# Mutating a minibinder against a Thiothrix LuxR-family regulator

The target is a two-component transcriptional regulator of the LuxR family from Thiothrix.

Target sequence: MNILILDDHPLFAEAMRQVLLRLGNHVFVQMADSVGRALAFIDSGKCYDLILLDLKLPGLDGFAFMRVLHERLVTAPLIVVSASEDRAKVQQVMAAGAMGYIPKSSDAKTMLNVIHQVMAGNPCFPATSAEVIHFPARATTAPASVGISHRQFDILQLMEKGLSNKAMADTLDIAESTVKIHVSKLIAALAVHNRLACVMEAQRLGIL

Starting binder sequence: SREEELQLMLANDRDNLELAEIDYRRAQRRAARGNTPEIEEKLRRVAEMIANLREHIRDVEEALRELAQ

This is the structural model for those sequences.
């Protein structure tokens, strides 16, 4: 697995590299401190499975870099890593083609969870506010106390593991269409935008 | 607004699905020239990504239809 980090903050980039190496034994992390260096790597024919991008780069708008990657049909999923937790920034990042968003305040567990979800094809953005991504120490909350059924809780647990709707259906011995209905109702019940936001909100509430 | 957020998610998902489909076709062409365990694992990962993106698109479309009621 080949990962590109584009960030000009050496200590943060090295900390991210150390976290990413925990994904497995065959993880290679390439670091670039400028857009010019990142493009040189891509133009050399190196292929990446994931790109982590800091928007605050000297002399260049990180959104301009995302447009260049799109124009070049770079297929690696993009995760923006940012100090900002502002909803308007998150929406701007999503509009620019990113598949995930990690606040720089995130701990290693949260960062790895976002990466696992994005690599599985689950978009991962803050659902309501920027602090939702941060997972402090959990408090235990009964699922029924927030209007979640027992079956919906079973689905939340499987979603946390990154299972597809088909895999969840097979695990629960129910129709895939039934799983889709439960996932849609969970998104609505938790007032979030997607499956990963469901998991993150449930963790924040202490249900998971 | 909630509708605007869902429309943005839908557009983003469709773009990422298109990129994932390109990635899958590229990996298939590599496999045809000489398949390896690494290429097979790549194909499995990208196929799962495509399936999950399609599912997420369906969920967002349903949420948009529910808002239109």
């Amino acid at each position: 697995m080949n990962i590109l980090i584009l960030d000009d903050h050496p200590l943060f980039a090295e900390a991210m590299r150390q976290v990413l190496l925990r994904l497995g034994n065959h993880v290679f992390v390439q670091m670039a401190d400028s857009v010019g260096r990142a493009l040189a790597f891509i133009d050399s024919g190196k292929c990446y499975d994931l790109i982590l991008l800091d928007l605050k780069l000297p002399g260049l708008d990180g959104f301009a870099f995302m447009r260049v990657l799109h124009e070049r049909l770079v297929t690696a999923p993009l995760i923006v890593v940012s100090a900002s937790e502002d909803r308007a920034k998150v929406q701007q990042v999503m509009a620019a083609g990113a598949m995930g968003y990690i606040p720089k305040s995130s701990d290693a567990k949260t960062m790895l969870n976002v990466i696992h979800q994005v690599m599985a094809g689950n978009p991962c953005f803050p659902a309501t506010s920027a602090e939702v991504i941060h997972f402090p120490a959990r408090a235990t909350t009964a699922p029924a106390s927030v209007g979640i059924s027992h079956r919906q809780f079973d689905i939340l647990q499987l979603m946390e593991k990154g299972l597809s709707n088909k895999a969840m259906a097979d695990t629960l011995d129910i129709a895939e269409s039934t799983v889709k209905i439960h996932v849609s109702k969970l998104i609505a019940a938790l007032a979030v935008h997607n499956r990963l936001a469901c998991v993150m909100e449930a963790q924040r509430l202490g249900i998971l | 607004s909630r509708e605007e957020e869902l429309q943005l998610m839908l557009a983003n998902d469709r773009d990422n699905l298109e990129l994932a489909e390109i990635d899958y076709r590229r990996a298939q062409r590599r496999a045809a020239r000489g398949n390896t365990p690494e290429i097979e694992e790549k194909l499995r990962r990208v196929a799962e990504m495509i399936a999950n993106l399609r599912e997420h698109i369906r969920d967002v479309e349903e949420a948009l239809r529910e808002l239109a009621q």

Nothing here is measured: every structure and every effect on binding is a computed prediction.

Step 1. The starting binder receives M9Y in helix 1 and E55Y in helix 2. M9 rests against the target's M94, H193 and N194, while E55 hydrogen-bonds to target N165 and pairs with R195, close to the like-charged E176. Predicted affinity rises, making this the running best. The binder shifts, bringing Y9 against target M94 and F135 and Y55 against A144, while binder L53 leaves target P123. Aromatic packing or relief of charge repulsion may help, but neither mutation can be credited alone.

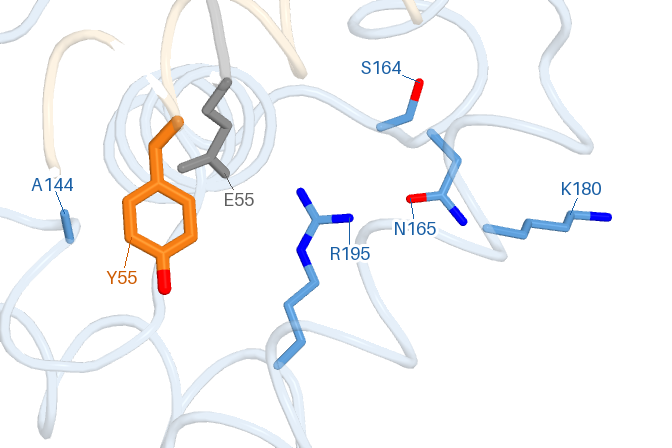
E55Y, with the old side chain in gray, the new one in orange, and target residues including A144, N165 and R195 in blue. In every panel, a dashed line is a polar contact in that particular model; only those that persist from model to model count as bonds in the text.

Step 2. R45P replaces a helix 2 arginine that forms a salt bridge with the target's D49. The result is a large predicted loss, and the binder can no longer be placed reliably. Proline removes the charge and lacks the backbone NH that a helix uses, so it probably harms both contact and fold.

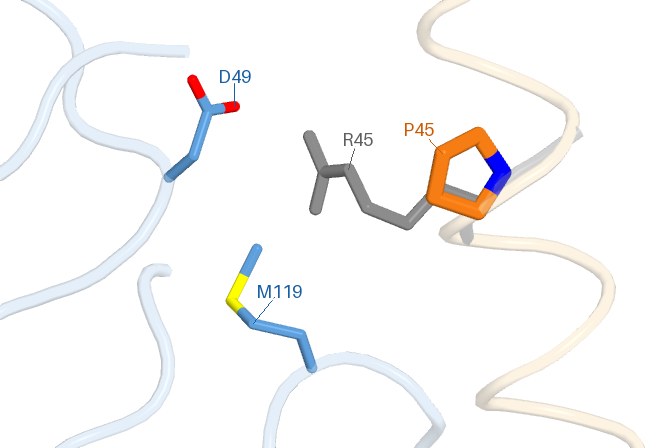
R45P overlaid on the earlier pose, beside target D49 and M119.

Step 3. D59A and E66F change the later part of helix 2. D59 hydrogen-bonds to the backbone of target H150 and R151, and E66 touches target T178 and bonds to H182. The pair is predicted to weaken binding. In a shifted arrangement, A59 meets target F135 and F66 finds no lasting partner. Exposing a phenylalanine in place of an engaged glutamate may be costly, though the two effects cannot be separated.

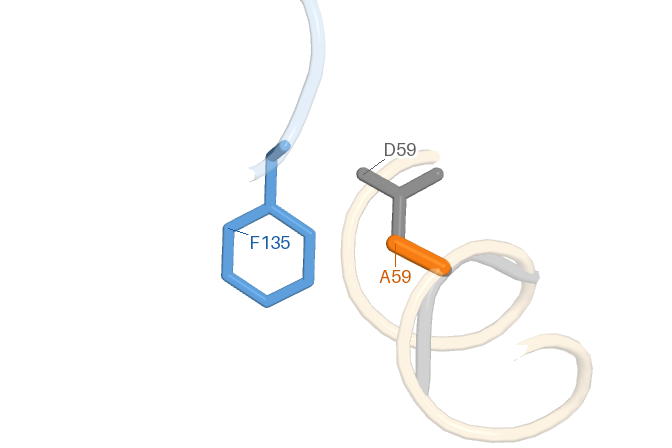
D59A near target F135, with the old binder overlaid on the new pose.

Step 4. Next come R26M in helix 1 and V60W in helix 2. R26 donates a hydrogen bond to the backbone of target L73, whereas V60 has no regular partner on the target. Predicted affinity falls sharply, and no dependable complex emerges. Methionine cannot supply that bond, and the bulky tryptophan might also disturb the binder's own packing.

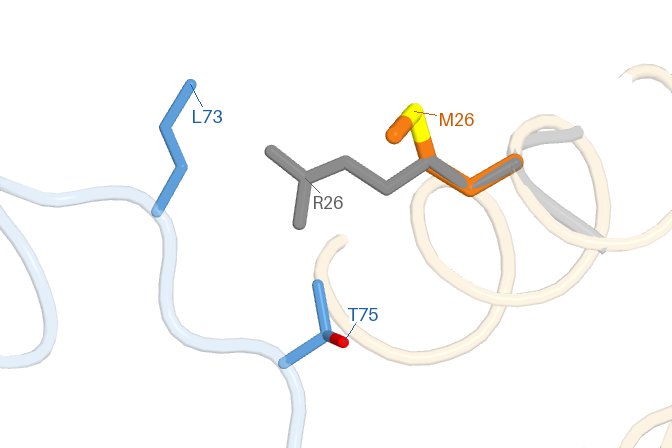
R26M overlaid on the earlier pose, beside target L73 and T75.

Step 5. R26K alone changes the same arginine, bonded to target L73, while keeping its positive charge. This variant is expected to be a much weaker binder. K26 only grazes target L73 and T75; elsewhere, binder Y9 loses target F135 and binder N16 loses its bond to target G97. Charge seems insufficient here, perhaps because the backbone oxygen is best reached by arginine's longer side chain and broad guanidinium tip.

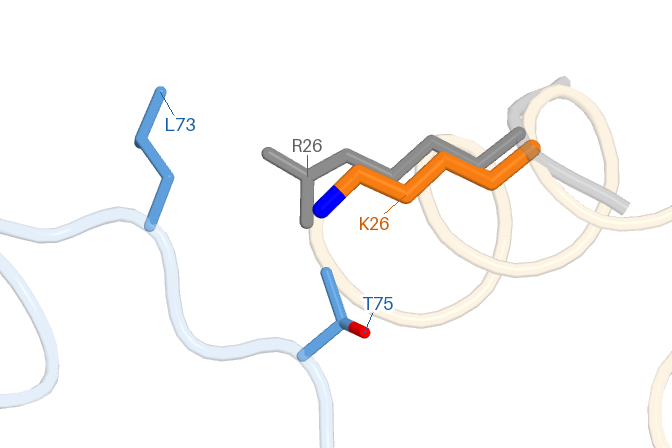
R26K with target L73 and T75.

Step 6. N16I in helix 1 is paired with L53S in helix 2. N16 bonds to the backbone of target G97 and lies against M99, while L53 covers target G121. Together they are predicted to weaken binding greatly, leaving the binder's position uncertain. Either could be responsible, since isoleucine has no side-chain amide for the bond and serine offers little nonpolar surface.

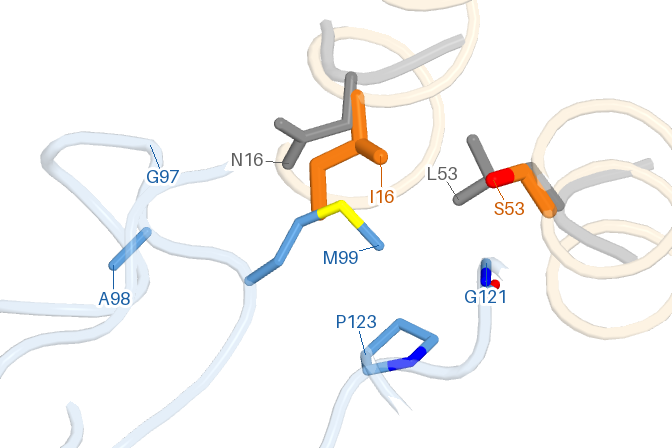
N16I and L53S overlaid on the earlier pose, near target G97, M99 and G121.

Step 7. N16L again alters the asparagine bonded to target G97, now alongside H56F in helix 2, where histidine nestles against target P123, F135 and H150. Predicted affinity decreases steeply, with no trustworthy arrangement to inspect. Both replacements roughly preserve size while removing polar atoms, which suggests that filling the space is not enough at one or both sites.

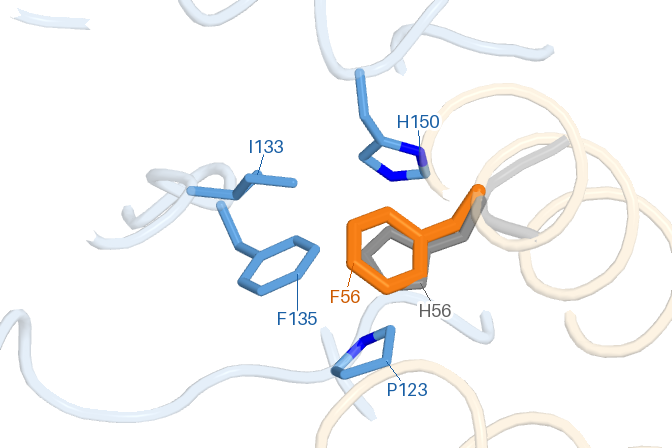
H56F overlaid on the earlier pose, among target P123, I133, F135 and H150.

Step 8. H56D and D59H swap two residues a turn apart on helix 2. Both touch target H150, with H56 also meeting P123 and F135 and D59 bonding to the target backbone. The swap brings a large predicted loss, and the new contacts cannot be established. One plausible cost is putting a charged aspartate against a largely nonpolar patch.

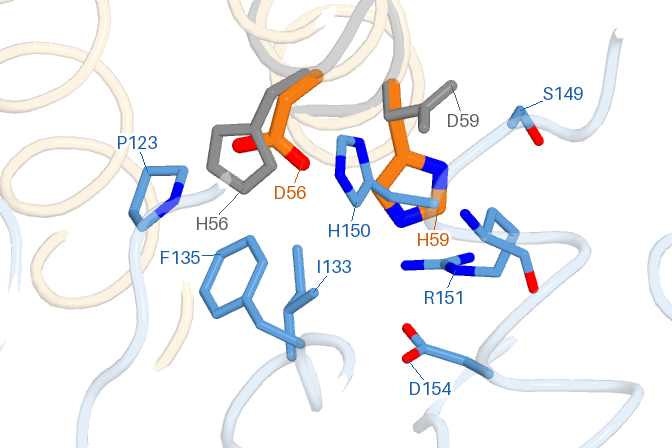
H56D and D59H overlaid on the earlier pose, near target P123, F135, H150 and R151.

Step 9. I22T changes a helix 1 residue that leans on target T75, and H56Q changes the histidine beside target P123, F135 and H150. A far weaker binder is expected, and the model settles on no clear placement. Threonine's smaller nonpolar surface may matter, as may the loss of the histidine ring.

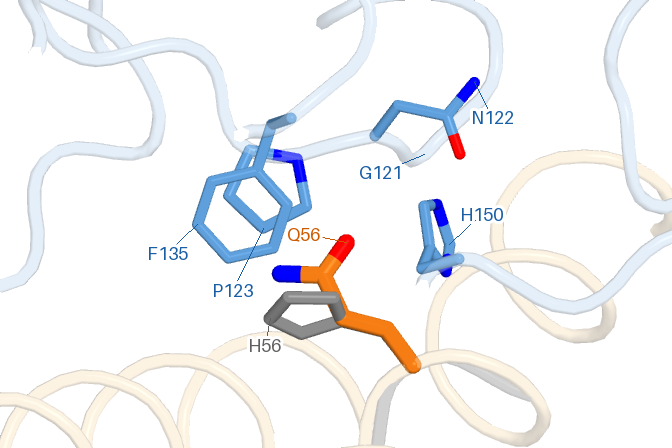
H56Q overlaid on the earlier pose, near target P123, F135 and H150.

Step 10. L53S returns with V60Y, both in helix 2. L53 contacts target G121, while V60 makes no consistent contact. Predicted affinity drops heavily, and the docking is unresolved. Both variants containing S53 fare badly, hinting that leucine supports the interface or the binder's core, although neither tests it alone.

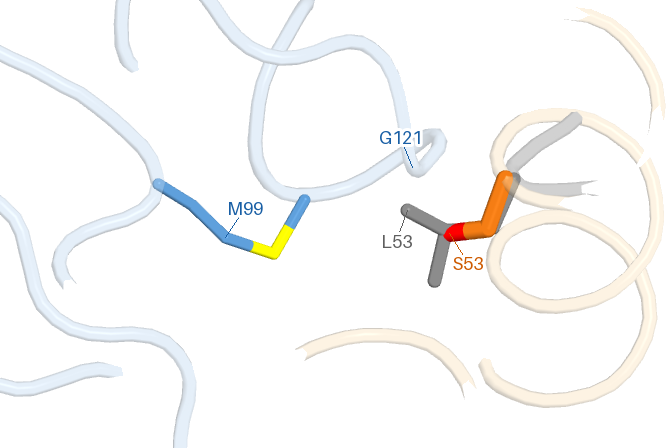
L53S overlaid on the earlier pose, beside target M99 and G121.

Step 11. D23S in helix 1 and D59E in helix 2 are made on the running best, still the design from step 1. D23 touches and hydrogen-bonds to target T75, and D59 bonds to the backbone of target H150 and R151. The pair is predicted to strengthen binding, and both mutations are carried forward. The binder moves: S23 touches T75 without the bond, E59 has no stable partner, and binder Y9 leaves target F135. These lost contacts do not explain the gain.

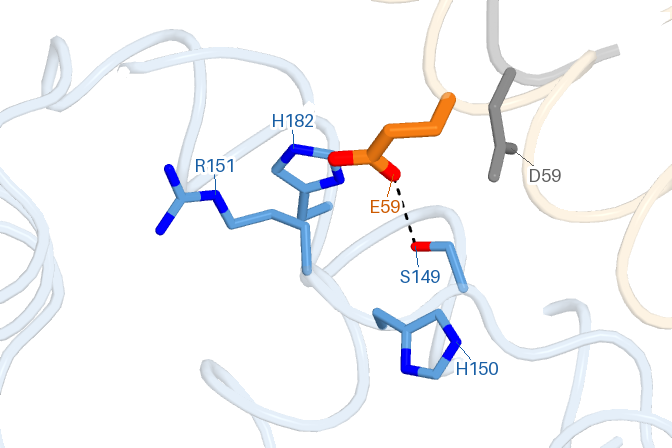
D59E with target S149, H150, R151 and H182.

Step 12. N12M replaces a helix 1 asparagine that sits against target M94 and hydrogen-bonds to the backbone of M94 and A98. The predicted loss is large. M12 still touches target M94 and also reaches P123 and F125, but that extra nonpolar contact apparently cannot replace the bonds. Backbone polar groups are costly to cover without giving them a partner.

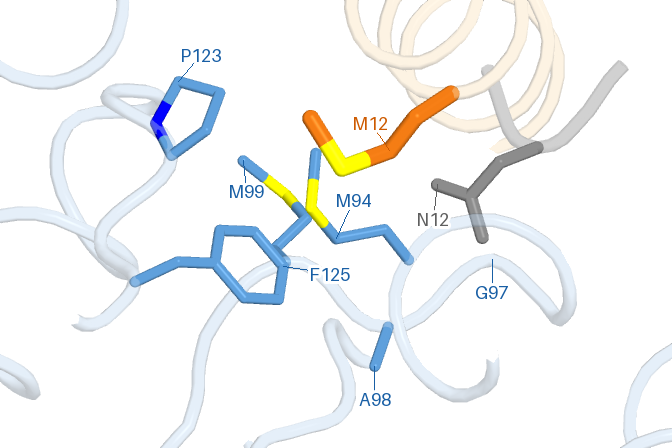
N12M among target M94, A98, P123 and F125.

Step 13. D15K in helix 1 comes with R45W in helix 2. D15 has no persistent contact, while R45 pairs with target D49 and lies along M119. Predicted affinity falls a long way, and no convincing complex forms in the model. Losing the salt bridge is a likely contributor, since tryptophan brings bulk but no charge.

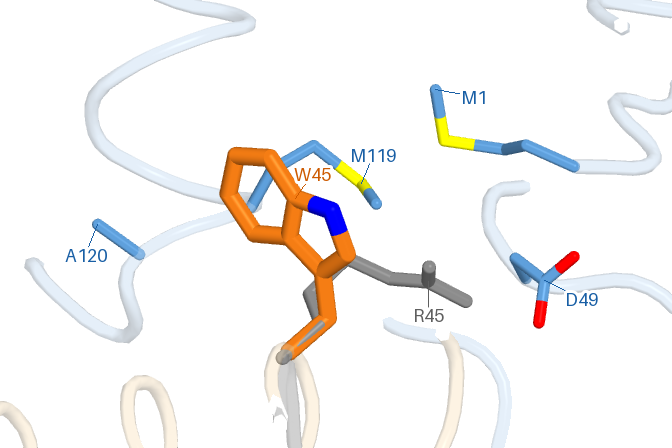
R45W overlaid on the earlier pose, near target D49, M119 and A120.

Step 14. D15K is now combined with V46R in helix 2; neither original residue steadily touches the target. Predicted affinity is essentially unchanged, so the running best stays. K15 meets target H70 and G97 and bonds to the A96 backbone, R46 forms a salt bridge with target D49, and binder M49 loses target A120. Gains and costs may cancel. That K15 is tolerated here points toward R45W as the main problem in step 13.

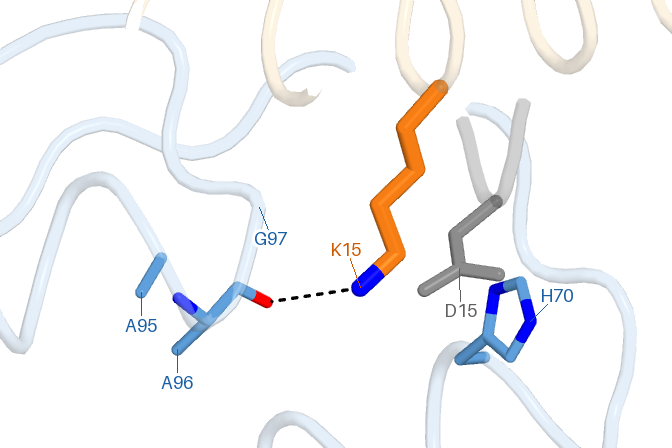
D15K with target H70, A95, A96 and G97.

Step 15. D13L changes a helix 1 aspartate that only brushes target P123. Predicted affinity increases, and the variant becomes the running best. L13 settles against P123, the binder shifts, and its H56 gains a hydrogen bond to target N122. Leucine probably suits the nonpolar proline ring better than a carboxylate, which prefers water.

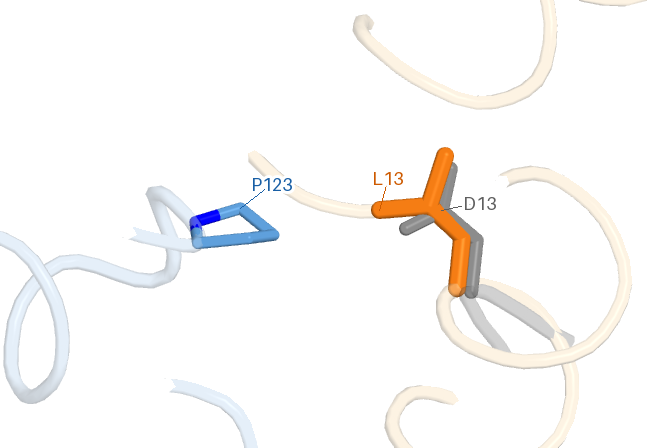
D13L beside target P123, with the old binder overlaid on the new pose.

The best design overall comes from step 15. It carries M9Y, D13L, D23S, E55Y and D59E, has a confidently modelled interface, and is expected to be a much stronger binder than the start.

Final binder sequence: SREEELQLYLANLRDNLELAEISYRRAQRRAARGNTPEIEEKLRRVAEMIANLRYHIREVEEALRELAQ

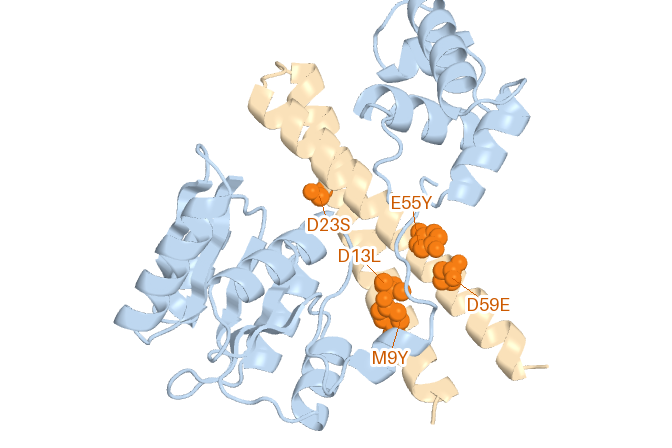
The final complex, with the target in pale blue, the binder in pale orange, and side chains that differ from the start as orange spheres.

The predictions favor a binder whose first helix offers hydrogen bonds to the target's backbone: N12 to M94 and A98, N16 to G97, and R26 to L73. Single mutations support asparagine at 12 and arginine at 26, while the case for N16 rests on paired changes. Around these bonds, nonpolar surfaces meet. Binder L8 lies on target M94 and A95, Y9 on P123 and I133, and L13 on P123, while binder L19, I22 and S23 gather around target T75. Leucine at 13 is the one predicted gain traced to a single mutation.

On helix 2, the favored design keeps positive K42 and R45 beside target D49, nonpolar M49 and L53 over target G121, N52 bonded to the backbone of target A120, and H56 bonded to target N122. Every replacement of L53 or H56 accompanies a large predicted loss, though always with a second mutation. The predictions argue against proline within this helix, against trading the backbone-binding residues of helix 1 for hydrophobic ones, and against treating lysine as a substitute for R26. Extra contacts alone do not reliably raise predicted affinity.